# Side-chain requirements of a minibinder against luciferin-binding protein

The chosen site on the luciferin-binding protein of Renilla reniformis poses a problem of mixed chemistry. Its largely helical surface places hydrophobic side chains beside carboxylates and amides, so a binder must cover the former without stripping the latter of water or hydrogen-bond partners. Variants of a 92-residue helical minibinder were compared at this site. All structures and binding effects described here were computed, and none was measured experimentally.

Target sequence: PEVTASERAYHLRKMKTRMKRVDVTGDGFISREDYELIAVRIAKIAKLSAEKAEETRQEFLRVADQLGLAPGVRISVEEAAVNATDSLLKMKAEEKAMAVIQSLIMYDCIDTDKDGYVSLPEFKAFLQAVGPDITDDKAITCFNTLDFNKNGQISRDEFLVTVNDFLFGLEETALANAFYGDLL

Starting binder sequence: SPNKDMILILILAILTLFSKIVALIAKVPEKKKDEVQKEFDKVISKAAKTIPEAGETHKTDDKKAQKKIIKDLKDKLKLLQKFEKKVIKAIQ

In the starting model, the binder's first helix laid L8, L12, L15 and F18 against the target's helices, while its second helix reached the target loop bearing F148 and N149. Each step made one change to the parent sequence, meaning the best design up to that point, and was judged against it.

## 1. P to D at position 52

In terms of predicted binding, P to D at position 52 was a large setback from the parent sequence and was not kept. The proline, in the binder's second helix, had only grazed target D157. With aspartate, the binder could not be placed reliably on the target, leaving no contacts from which to explain the loss.

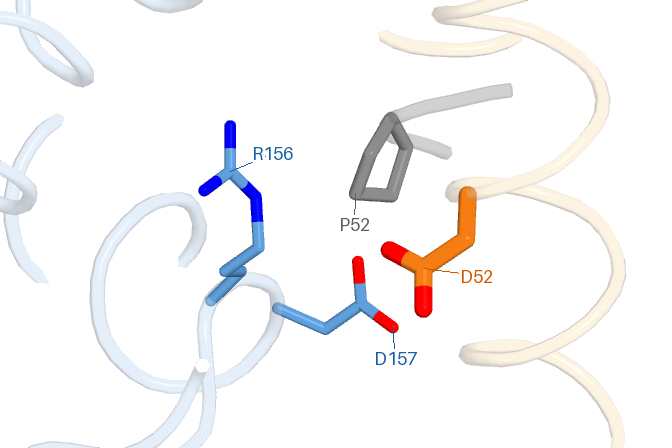
P to D at position 52, with the old side chain in gray, the new one in orange, and target R156 and D157 in blue. The close-ups each come from a single predicted structure, whose polar contacts are dashed; a bond that most other predictions lack is treated as absent in the text.

## 2. V to Y at position 22

The variant with V to Y at position 22 was predicted to bind about as well as the parent sequence, which was retained. On the first helix, valine had rested against target F148. Tyrosine also reached target L175 and T145, hydrogen-bonding to the latter's backbone. Gains elsewhere, including a salt bridge from binder K27 to target E171, may have been offset by losses, such as the contacts of binder Q37 and F40 with target F148.

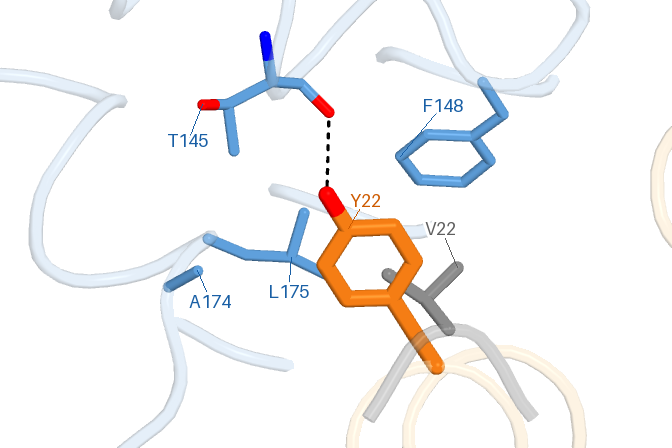
V to Y at position 22, shown with target T145, F148, A174 and L175.

## 3. G to I at position 55

Once G to I at position 55 was made, the modelled interaction was greatly strengthened, and this variant became the parent sequence. Glycine, in the second helix, had scarcely reached target I101, whereas isoleucine packed against it. Covering this hydrophobic residue, and perhaps steadying the helix by removing a glycine, apparently outweighed the contacts lost by binder I11, S19 and F40.

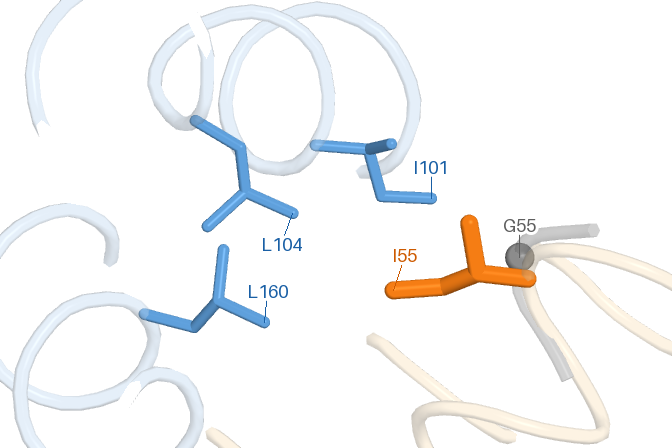
G to I at position 55, shown with target I101, L104 and L160.

## 4. V to Y at position 22, with I55 present

For predicted binding, V to Y at position 22 was again neither a gain nor a loss, and it was set aside. Tyrosine once more extended beyond target F148 to L175 and formed the backbone hydrogen bond with target T145. This time nothing was lost elsewhere, suggesting that the added contacts were themselves worth little.

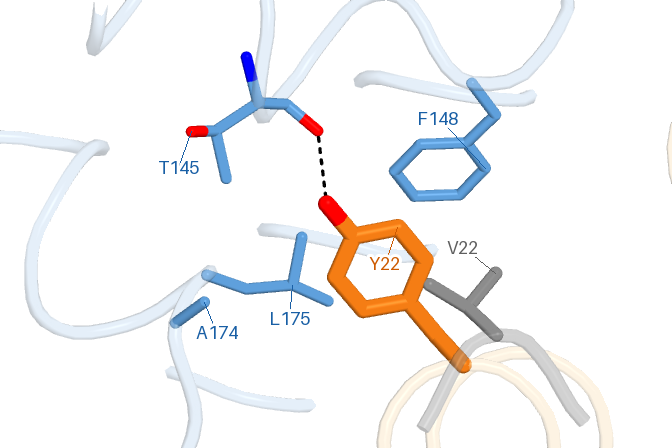
V to Y at position 22, beside target T145, F148, A174 and L175.

## 5. S to N at position 45

The variant carrying S to N at position 45 was expected to bind much like the parent sequence and did not replace it. This second-helix serine had no stable target partner, and asparagine only brushed target N149. Binder F40 regained its contact with target F148, without evident benefit.

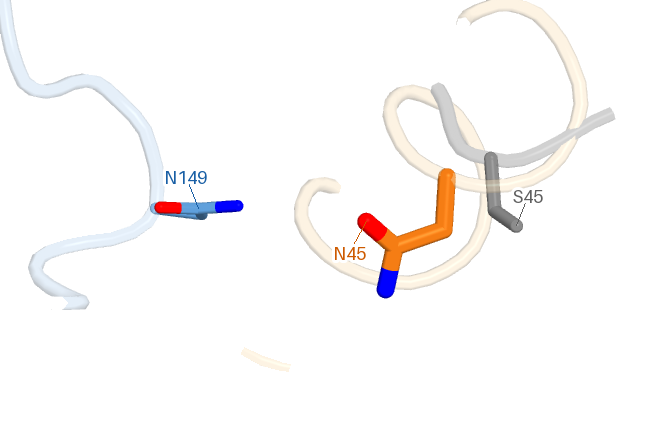
S to N at position 45, shown with target N149.

## 6. I to F at position 44

With I to F at position 44, the computed interaction was strengthened, and the change was carried forward. Isoleucine had made no lasting target contact from its place on the second helix. Phenylalanine lay against target F148, D157 and E158, and binder F40 returned to target F148. The larger ring probably bridged a gap, meeting both an aromatic partner and the nonpolar portions of the acidic residues.

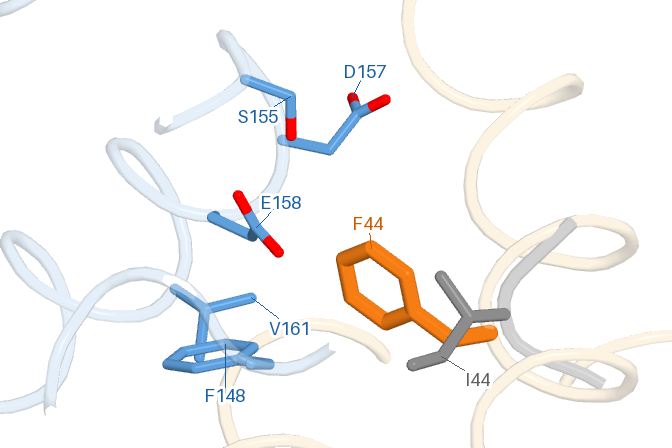
I to F at position 44, shown with target F148, S155, D157, E158 and V161.

## 7. I to V at position 9

In terms of modelled binding, I to V at position 9 was neither better nor worse than the parent sequence, which stood. Isoleucine, on the first helix, had lightly touched target A93 and E94, and valine settled against E94. Added contacts from binder D5 and F44 brought no discernible advantage.

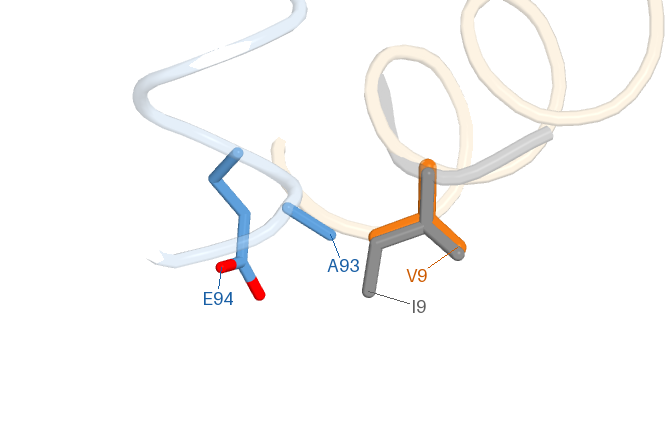
I to V at position 9, shown with target A93 and E94.

## 8. L to G at position 15

The variant with L to G at position 15 was predicted to bind far worse and was discarded. Leucine had packed against target L160, V161 and N164, and without it no dependable binding arrangement emerged. Glycine probably emptied a central hydrophobic contact and may also have loosened the binder's first helix.

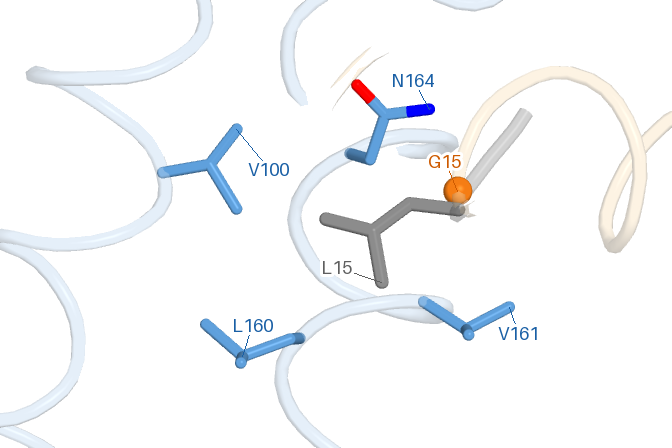
L to G at position 15, shown with target V100, L160, V161 and N164.

## 9. L to Y at position 8

After L to Y at position 8, the predicted interaction was undermined, so leucine stayed. Tyrosine preserved this first-helix position's contacts with target E94, A97 and M98 and added target I101. Although other contacts also formed, binder H58 lost target M98 and binder F40 lost target F148. The bulky, polar-tipped ring may have shifted how the helices sat on the target.

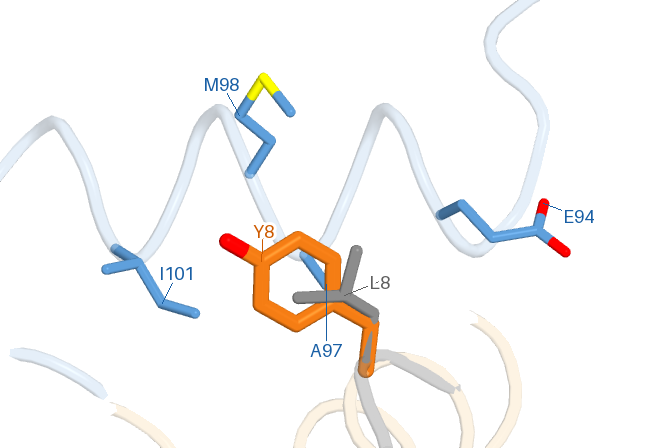
L to Y at position 8, shown with target E94, A97, M98 and I101.

## 10. I to K at position 9

For computed binding, I to K at position 9 brought neither gain nor loss and was not adopted. Like isoleucine, lysine merely skimmed target A93 and E94. No salt bridge appeared despite the opposite charge nearby, consistent with a position that remained largely exposed to water.

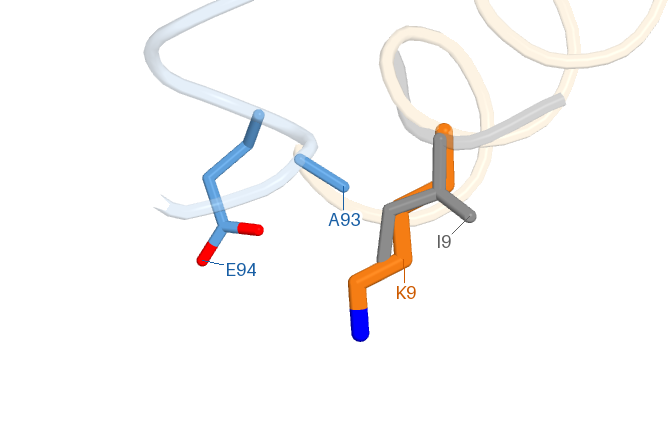
I to K at position 9, beside target A93 and E94.

## 11. I to M at position 55

The variant with I to M at position 55 was predicted to bind about equally well, and isoleucine remained. Methionine kept the packing against target I101 and extended to target L104, while binder H58 lost contact with target M98. Either hydrophobic side chain seemed adequate to cover this patch.

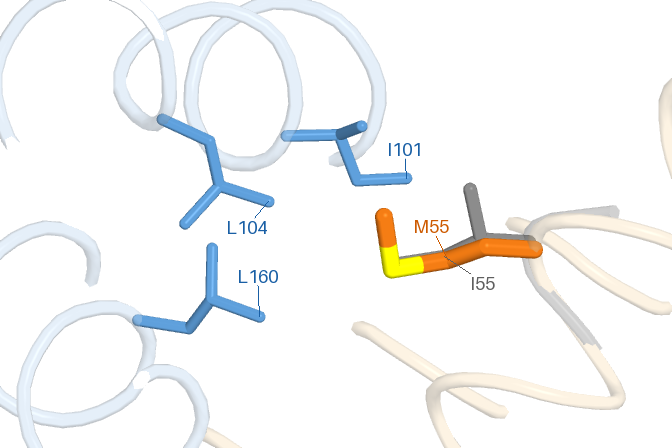
I to M at position 55, beside target I101, L104 and L160.

## 12. A to H at position 48

Once A to H at position 48 was introduced, the modelled interaction was weakened, and the change was dropped. Both residues lay against target D157, which binder I51 now also met. However, binder F44, one turn away on the second helix, lost its contact with target F148. The imidazole may have crowded that neighbouring ring out of position.

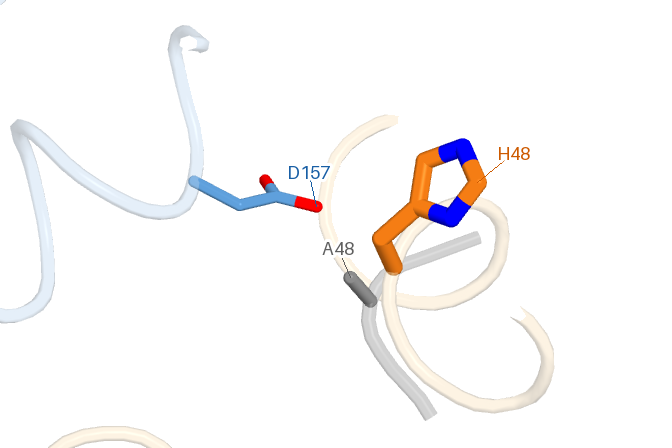
A to H at position 48, shown with target D157.

## 13. D to Y at position 5

In terms of predicted binding, D to Y at position 5 was a slight setback and was not retained. Aspartate, early in the first helix, had sat near the like charge of target E94. Tyrosine removed that pairing and packed against the glutamate, with further contacts appearing elsewhere. These apparently favorable differences did not explain the small decline.

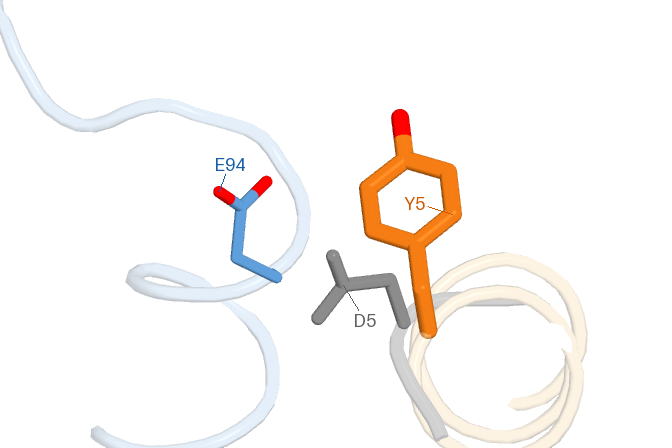
D to Y at position 5, shown with target E94.

## 14. P to D at position 52, with F44 and I55 present

The variant with P to D at position 52 was now predicted to bind better, and it became the parent sequence. Where proline had grazed target D157, aspartate placed a like charge near it, so the contacts did not account for the gain. The parent sequence differed from that of step 1 only by F44 and I55. These may have anchored the second helix well enough for it to profit from losing a proline, although their separate roles were not tested.

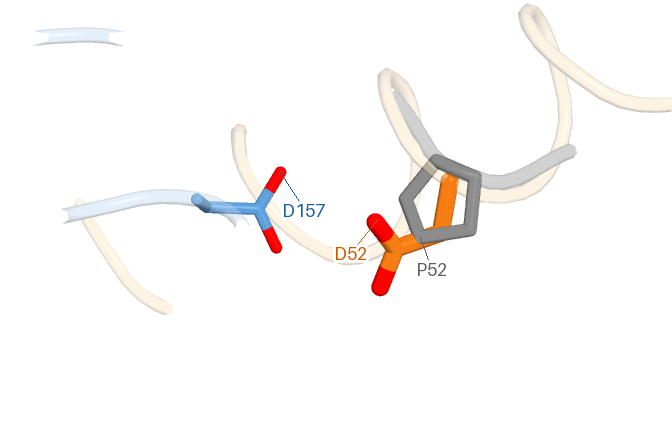
P to D at position 52, beside target D157.

## 15. F to L at position 83

With F to L at position 83, the computed interaction was preserved at about the level of the parent sequence, which was kept. Neither residue made steady contact with the target from the third helix. A salt bridge appeared between binder D52 and target R156, but brought no clear benefit.

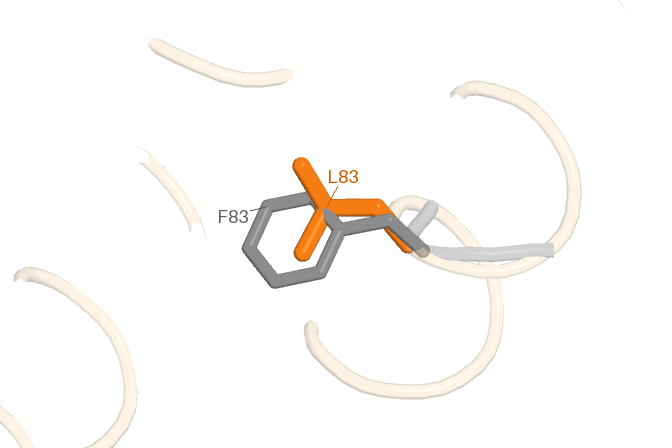
F to L at position 83, with no target residue near enough to be drawn.

## The final design and the preferences of the site

The best design overall came from step 14 and combined G to I at position 55, I to F at position 44 and P to D at position 52. It was predicted to bind far better than the starting sequence, with a confidently modelled interface.

Final binder sequence: SPNKDMILILILAILTLFSKIVALIAKVPEKKKDEVQKEFDKVFSKAAKTIDEAIETHKTDDKKAQKKIIKDLKDKLKLLQKFEKKVIKAIQ

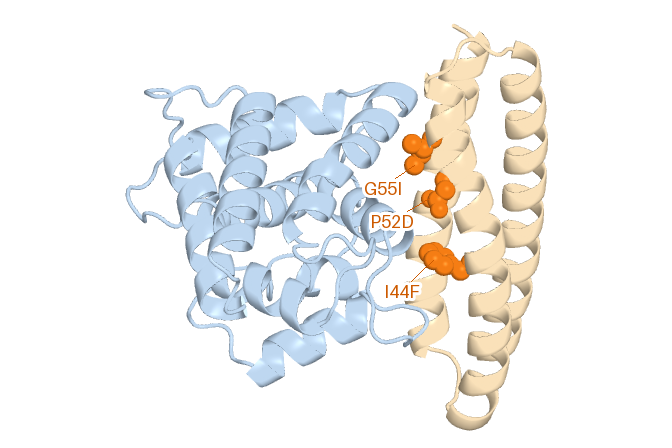
The final complex, with the target in pale blue, the binder in pale orange and the side chains that differ from the start as orange spheres.

The predictions favored a largely hydrophobic face spread across the binder's first two helices. On the first, leucine was preferred to glycine at position 15, against target L160 and V161, and to tyrosine at position 8, against target A97 and M98. On the second, they favored an aromatic ring at position 44 beside target F148, a small residue at position 48, and isoleucine or methionine at position 55 over target I101. Packing by binder L12, F18, F40, D41 and H58 supported this face, as did hydrogen bonds from binder T16 to target N164 and from binder Q37 to the backbone of target F148, although none of these positions was varied.

The substitutions tried at binder positions 9, 22, 45 and 83 made little predicted difference, even when they added contacts. The predictions argued against removing the side chain at position 15, against the rings tried at positions 8 and 48 and, mildly, against tyrosine at position 5. They favored aspartate at position 52 only in the binder that already carried F44 and I55.